Mutational analysis of a nanobody designed against a DUF4242 domain-containing protein

Target, from Actinomycetes: MYLAIVTLVPGAATPRQPIDEQVLVDVLWTRVTPTDRIEHISTAVSADVIELGFYVHAENRREADRAARSIGDRACGTVPVLREWRPAPGARDQ

Starting nanobody: DVQLQESGGGLVQAGGSLRLSCAASGSISSLLAVGWWRQAPGKEREFVARIIEKPNIKLADSVKGRFTISIDSAENTLALQMNRLKPEDTAVYYCFALDTGQYWGQGTQVTVSS

Structure prediction before any mutation:
Amino acid sequence: MYLAIVTLVPGAATPRQPIDEQVLVDVLWTRVTPTDRIEHISTAVSADVIELGFYVHAENRREADRAARSIGDRACGTVPVLREWRPAPGARDQ
Amino acid sequence: DVQLQESGGGLVQAGGSLRLSCAASGSISSLLAVGWWRQAPGKEREFVARIIEKPNIKLADSVKGRFTISIDSAENTLALQMNRLKPEDTAVYYCFALDTGQYWGQGTQVTVSS
Repeated sequence: MYLAIVTLVPGAATPRQPIDEQVLVDVLWTRVTPTDRIEHISTAVSADVIELGFYVHAENRREADRAARSIGDRACGTVPVLREWRPAPGARDQ
Repeated sequence: DVQLQESGGGLVQAGGSLRLSCAASGSISSLLAVGWWRQAPGKEREFVARIIEKPNIKLADSVKGRFTISIDSAENTLALQMNRLKPEDTAVYYCFALDTGQYWGQGTQVTVSS
């Protein structure tokens, strides 16, 4: 099992408002599919960064990071409160 | 922006029931998440119940079997039915919504006397 982190950064016009970390976890579960093989989700929310932690039952680190990035992209595209956020480029070593 | 207004709080004896309602400025059923949180004096605000993009319902362990959360589509309200109330349920209850942002109502007082 691998911990894969997706770091979200705001766009220029993104409102800076608090988001409950537990509610965000529950919303992220609605964007996960069985093929993502997610065991656990954690979030950390600050004014300038949202960190999504995915615990993935993957064969290797690369597969885990790919699954996490896919969920992060899906969340930003479909979750209204996240639509002005985007995954940071090249942040998979975090 | 989503505006929320709670109602239905009050004083009730232990073992009794109350029903809280929350009216929203827009369609409640279209919101990403809606729910109830509570805050007792001197304590941090705590989760009670939420609905995430129907039909995903979650309740805090301390209220399972006693509280029911629902959306009344005809009234466009979020409801919390509270049964078998205990003194430890005494708190200000806040309506909560998540969609383009996170929104809170002003709160309604629930007091459960022994």

The site combined a helical stretch of the target (Val23, Asp26, Val27, Thr30, Arg31), the loop from Gln17 to Asp20, and a largely nonpolar patch from Thr78 to Val81. Initially, the nanobody's CDR2 formed salt bridges to the helix, CDR1 lay against Val27 and Pro80, and CDR3 spanned the loop and the patch. Residues are numbered sequentially along each chain, without an antibody numbering scheme.

All structures and outcomes were computed, with no laboratory measurement. Each step mutated the nanobody and compared it with the reference, the best design up to that point. Mutations were carried forward only where stated.

Step 1 put arginine in place of Ile52 (CDR2), which packed against target Asp26 and Val27, and tyrosine in place of Thr100 (CDR3), which grazed Gln17, Pro80 and Val81. Predicted binding was much weaker. No reliable pose emerged. A charge beside nonpolar Val27 or a bulky ring at the interface edge could have been responsible.

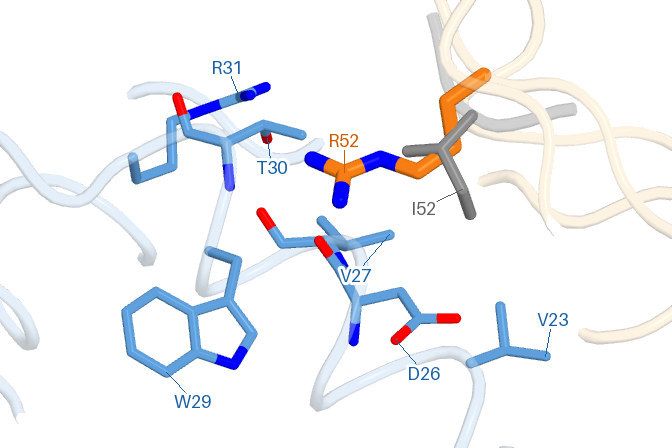
Arginine in place of Ile52, overlaid on the earlier pose near Asp26 and Val27, with old side chains gray, new ones orange and target residues blue. These views use one predicted model apiece and draw its polar contacts as dashes; only those that persist from model to model count as bonds in the text.

Step 2 introduced phenylalanine in place of Leu98 and glycine in place of Asp99, both in CDR3. The leucine rested on target Val81, while the aspartate contacted Pro80 and formed a backbone-to-backbone hydrogen bond with Val81. When the pair was modeled, the complex was destabilized, and its geometry became uncertain. Phenylalanine may have crowded the site, or glycine may have loosened the bonded backbone.

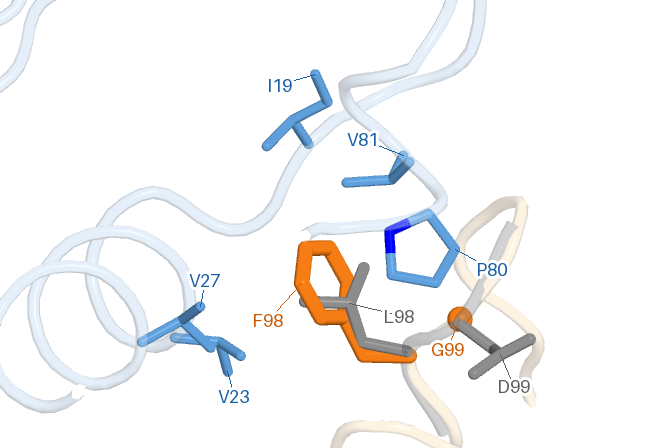
Phenylalanine and glycine in place of Leu98 and Asp99, near target Pro80 and Val81.

Step 3 tested lysine in place of Gly101, a CDR3 residue in marginal contact with target Gln17 and Val81. With this mutation in the reference, predicted binding held steady. The lysine lay against Gln17, but a flexible, probably exposed side chain apparently added little there.

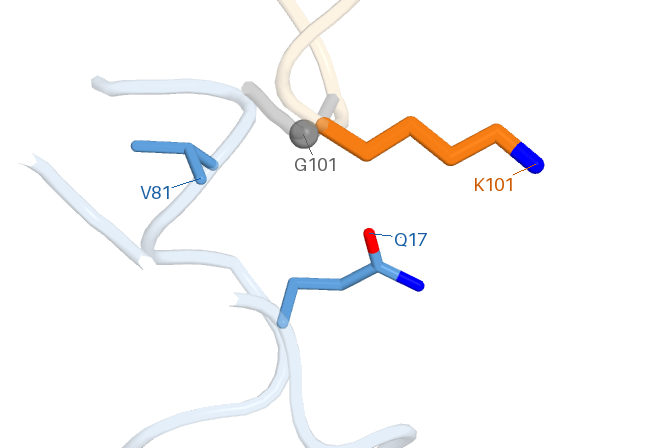
Lysine in place of Gly101, with target Gln17 and Val81.

Step 4 placed methionine at Asn56, which only brushed target Thr30 from CDR2. Binding was predicted to be stronger, and this variant became the reference. Met56 and nanobody Lys58 both gained packing against Asp26, although Leu32 lost Val27 and Glu53 lost its hydrogen bond to Thr30. The longer, nonpolar side chain probably covered the helix better than asparagine had.

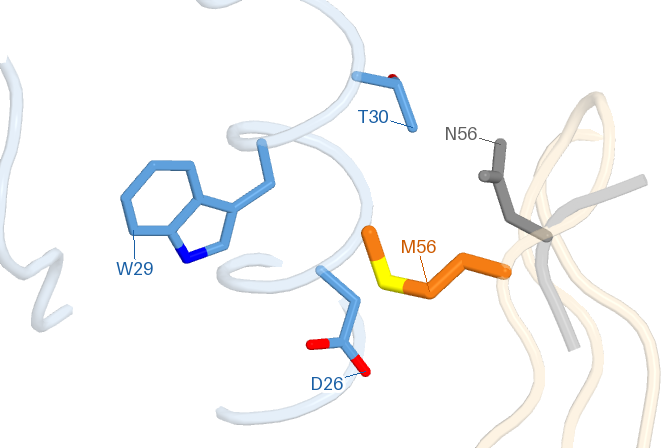
Methionine in place of Asn56, with target Asp26, Trp29 and Thr30.

Step 5 combined phenylalanine in place of Leu32 (CDR1), which lay on target Pro80, with aspartate in place of Pro55 (CDR2), which had no lasting target contact. The modeled complex was stabilized, and both mutations entered the reference. Phe32 reached Val27, Arg31, Val79 and Pro80, while Asp55 stayed off the target. Nanobody Trp37 shifted from Asp20 to Gln22 and Val23, Arg50 lost its packing on those two residues, and Met56 settled on Thr30. A ring bridging the helix and the patch was a plausible cause, though the mutations were not separated.

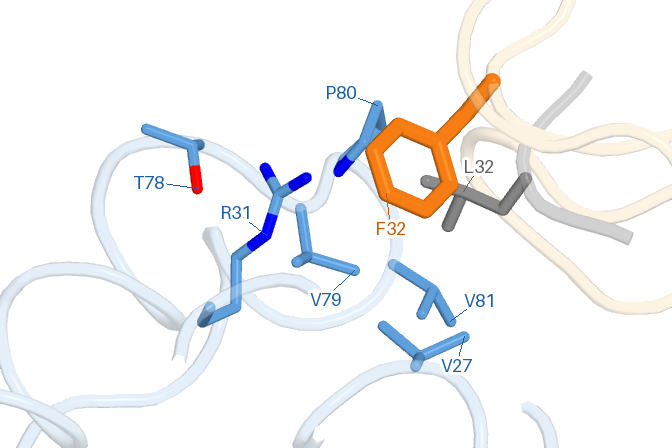
Phenylalanine in place of Leu32, with target Val27, Arg31, Val79 and Pro80.

Step 6 examined tyrosine alone in place of Thr100, which sat at the fringe of target Pro80 and Val81. Once it was introduced, predicted binding declined sharply. Tyr100 packed against Pro80 and Arg83, but nanobody Asp99 lost its contact with Pro80. The rigid ring may have made its own contacts by displacing its neighbor.

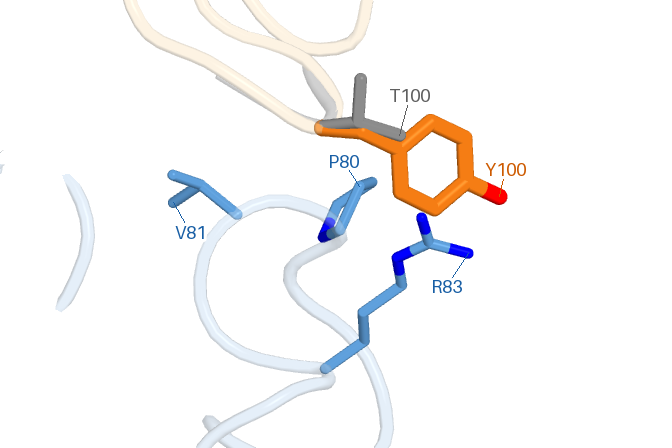
Tyrosine in place of Thr100, with target Pro80, Val81 and Arg83.

Step 7 used tyrosine in place of Phe96, the CDR3 residue resting on target Val23. Computed binding was weaker. The ring still met Val23, but nanobody Asp99 again lost Pro80. The added hydroxyl may have suited these nonpolar surroundings poorly and shifted the loop.

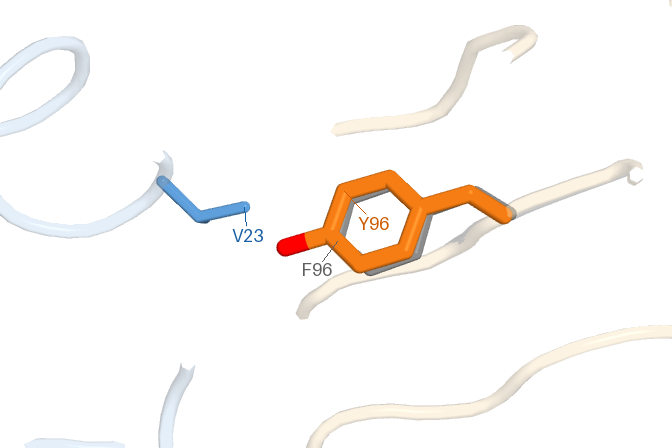
Tyrosine in place of Phe96, with target Val23.

Step 8 paired isoleucine in place of Thr100 with arginine in place of Gly101. The original residues skimmed target Val81, along with Pro80 and Gln17, respectively. In the model, the complex was destabilized. Ile100 remained in light contact, Arg101 lay on Gln17, and nanobody Arg50 gained packing on Asp26. These contacts did not explain the loss.

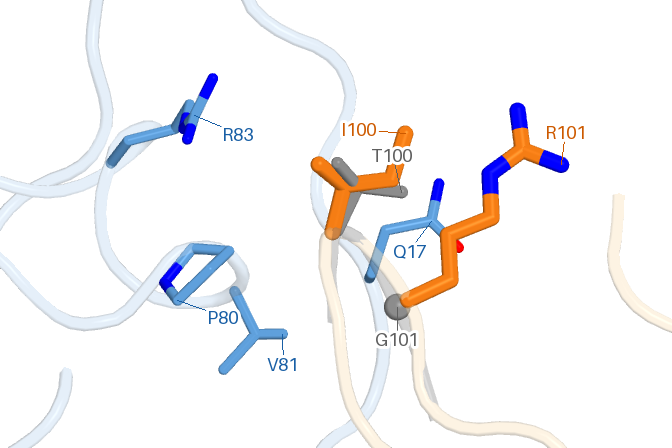
Isoleucine and arginine in place of Thr100 and Gly101, with target Gln17, Pro80, Val81 and Arg83.

Step 9 put tyrosine in place of both Phe32, which contacted target Val27, Arg31, Val79 and Pro80, and Thr100, which bordered Pro80 and Val81. With both in the reference, predicted binding fell steeply, and the nanobody could not be placed with confidence. Tyr100 had already been costly alone, so the effect of Tyr32 was unresolved.

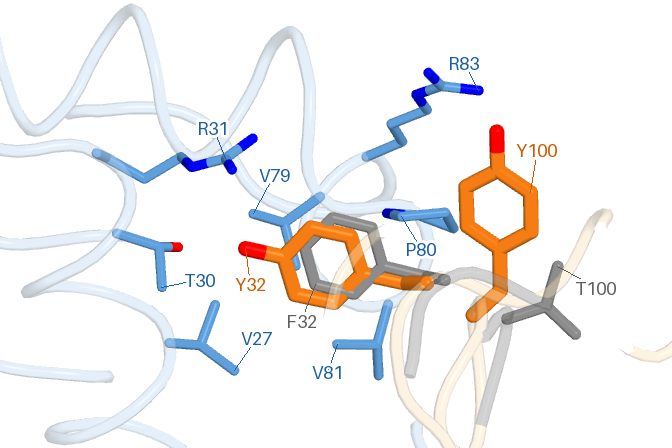
Tyrosines in place of Phe32 and Thr100, overlaid on the earlier pose near target Val27, Arg31, Pro80 and Arg83.

Step 10 isolated tyrosine in place of Phe32, the ring between the target's helix and nonpolar patch. Binding was predicted to be much weaker, with no dependable pose. The only difference was a hydroxyl, which probably lacked room or a hydrogen-bond partner in this space.

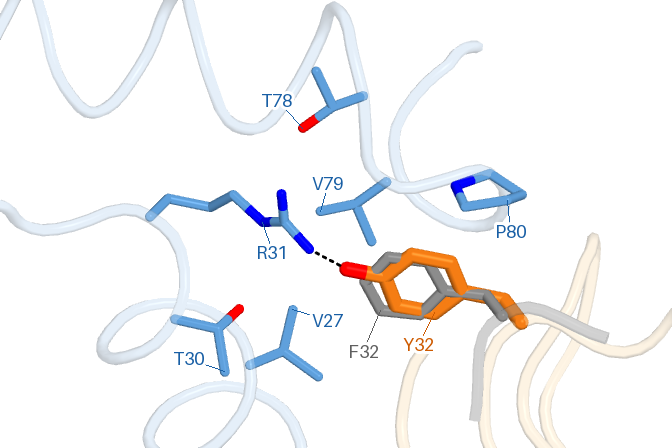
Tyrosine in place of Phe32, with target Val27, Arg31, Val79 and Pro80.

Step 11 introduced alanine in place of Leu98, which by then packed against target Ile19 and Val81. The modeled complex was greatly destabilized and had no well-defined arrangement. A methyl group presumably could not fill the hydrophobic space that leucine had occupied.

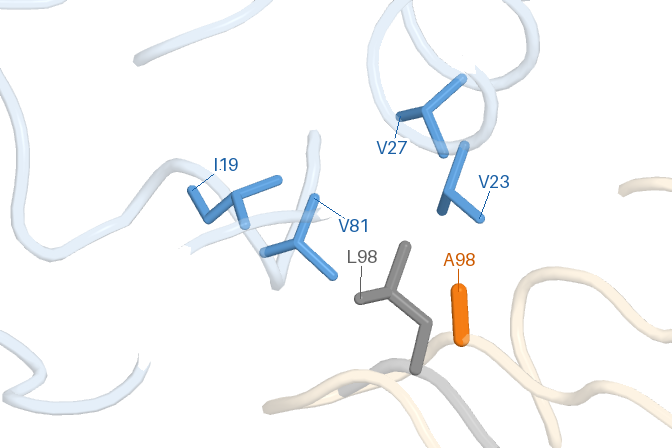
Alanine in place of Leu98, with target Ile19, Val23, Val27 and Val81.

Step 12 tested glutamate in place of Asp99, which engaged target Pro80 and the Val81 backbone, and alanine in place of Tyr103, a CDR3 residue without persistent target contact. On their introduction, predicted binding dropped markedly, leaving the pose uncertain. The longer acid may have fitted poorly, or the tyrosine may have supported the loop from within the nanobody.

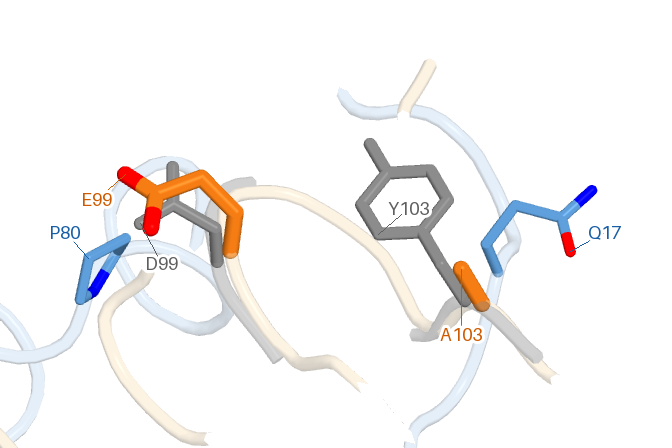
Glutamate and alanine in place of Asp99 and Tyr103, with target Gln17 and Pro80.

Step 13 placed isoleucine at Phe96, which covered target Val23. Computed binding was much weaker, and no credible pose was obtained. Taken with the tyrosine result, this suggested that the position needed both the shape of a flat ring and a fully nonpolar side chain.

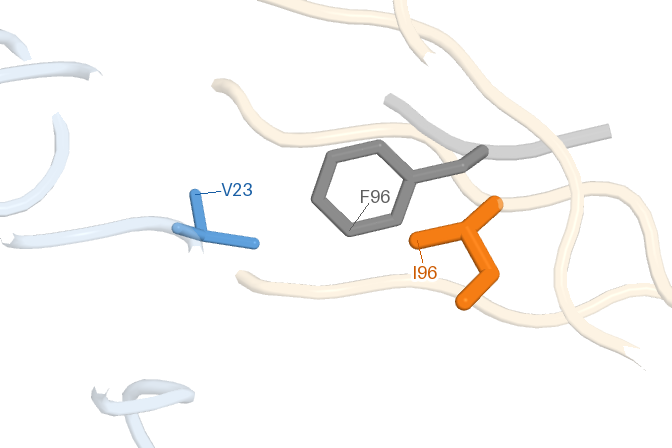
Isoleucine in place of Phe96, with target Val23.

Step 14 examined arginine in place of Thr100, on the margin of target Pro80 and Val81. When it was modeled, the complex was essentially unaffected. Arg100 packed against target Arg83, bringing like charges together, so packing and repulsion may have canceled. Its flexibility may also have let it fit where tyrosine had not.

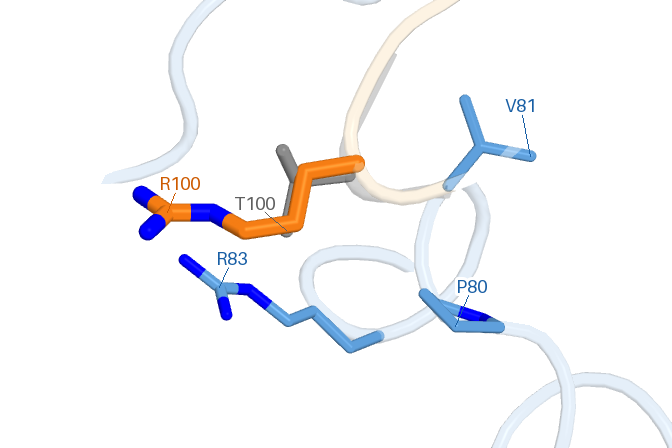
Arginine in place of Thr100, with target Pro80, Val81 and Arg83.

Step 15 used leucine in place of Met56, which lay on target Thr30. With leucine in the reference, predicted binding declined. The Thr30 contact persisted, so the reason was not evident, although unbranched methionine may have followed the helix surface more closely.

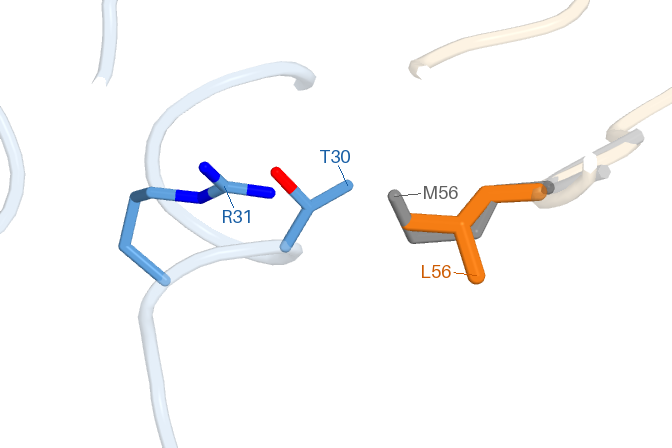
Leucine in place of Met56, with target Thr30 and Arg31.

Step 16 put leucine in place of Ala33, a CDR1 residue that did not consistently reach the target. Predicted binding was stronger, and the variant became the reference. Leu33 lightly touched Val23 and Val27. Nanobody Gln102 gained a hydrogen bond to the Pro18 backbone, while Trp37 lost Gln22. With so little direct contact, leucine may have acted by filling a gap and positioning its neighbors.

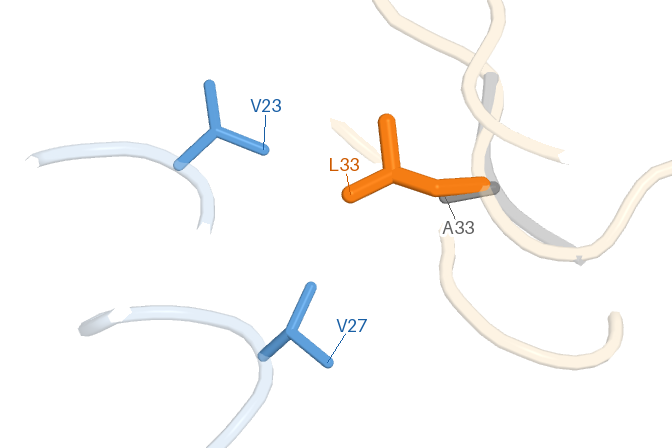
Leucine in place of Ala33, with target Val23 and Val27.

Step 17 combined isoleucine in place of Leu33, which grazed target Val23 and Val27, with glutamate in place of Met56, which rested on Thr30. The modeled complex was strongly destabilized. Ile33 kept the light contacts, but Glu56 scarcely reached Thr30. Nanobody Ile52 moved from Val27 to Thr30, Trp37 regained Asp20, and Gln102 lost its bond to Pro18. Either branching close to the backbone at position 33 or an acid near target Asp26 could have disturbed the fit.

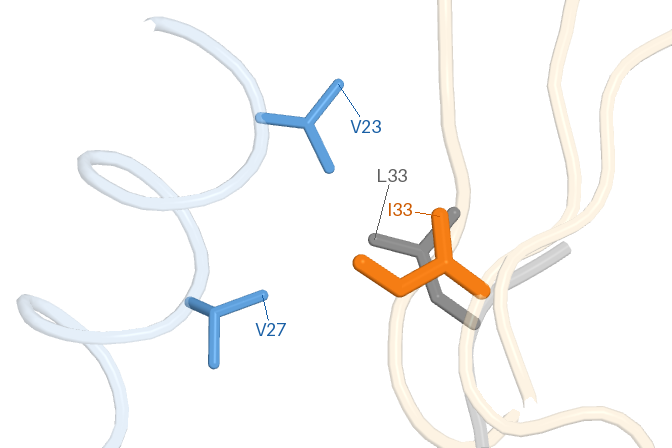
Isoleucine in place of Leu33, with target Val23 and Val27.

Step 18 introduced leucine in place of Phe32, which spanned target Val27, Arg31, Val79 and Pro80, and methionine in place of Leu33, beside Val23 and Val27. With the pair introduced, predicted binding deteriorated greatly. Leu32 retained only Val27, Met33 packed on Val23, and nanobody Ile52 gained Asp26 and Thr30. Losing the bridge to the nonpolar patch was a likely cause, though methionine may have contributed.

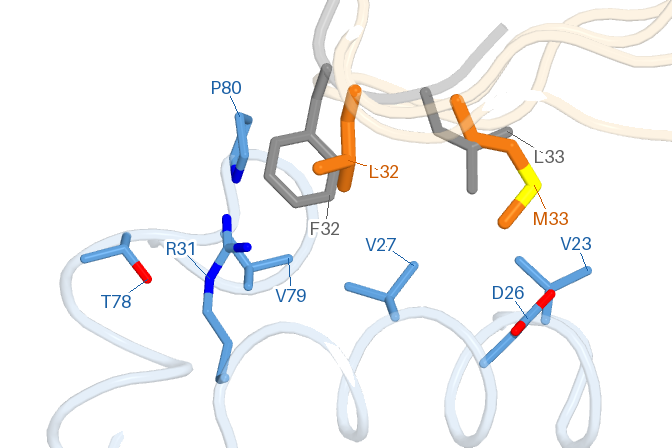
Leucine and methionine in place of Phe32 and Leu33, with target Val23, Val27, Arg31, Val79 and Pro80.

The best design was that of step 16, carrying Phe32, Leu33, Asp55 and Met56. It had a confidently modeled interface and was predicted to bind far better than the starting nanobody.

Final nanobody: DVQLQESGGGLVQAGGSLRLSCAASGSISSLFLVGWWRQAPGKEREFVARIIEKDMIKLADSVKGRFTISIDSAENTLALQMNRLKPEDTAVYYCFALDTGQYWGQGTQVTVSS

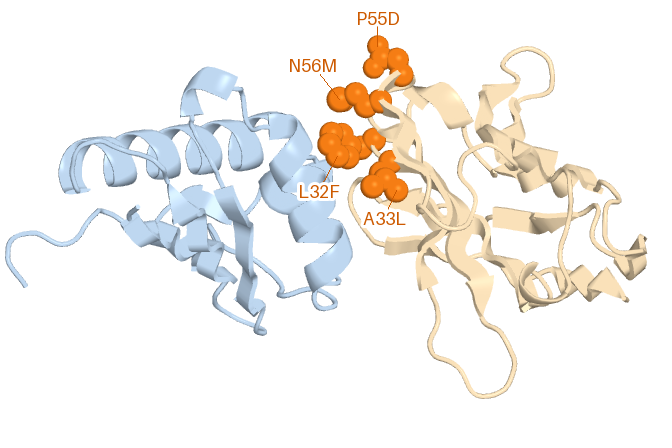
The final complex, with the target pale blue, the nanobody pale orange and side chains that differ from the start as orange spheres.

Overall, the predictions favored closely fitted nonpolar side chains on the binder: phenylalanine at 32 between target Val27 and Pro80, phenylalanine at 96 over Val23, leucine at 98 against Val81, leucine at 33 beside the helix, and methionine at 56 on Thr30. The preferred design also kept Ile52 on Val27, salt bridges from Arg50 and Lys58 to target Asp26 and from Glu53 to Arg31, and hydrogen bonds from Asp99 and Gln102 to the target backbone, although none of these was tested individually. The predictions disfavored tyrosine at binder positions 32, 96 and 100, isoleucine at 96, alanine at 98 and leucine at 56. Arginine at 100 or lysine at 101 was tolerated, but added contacts at that edge brought no predicted gain.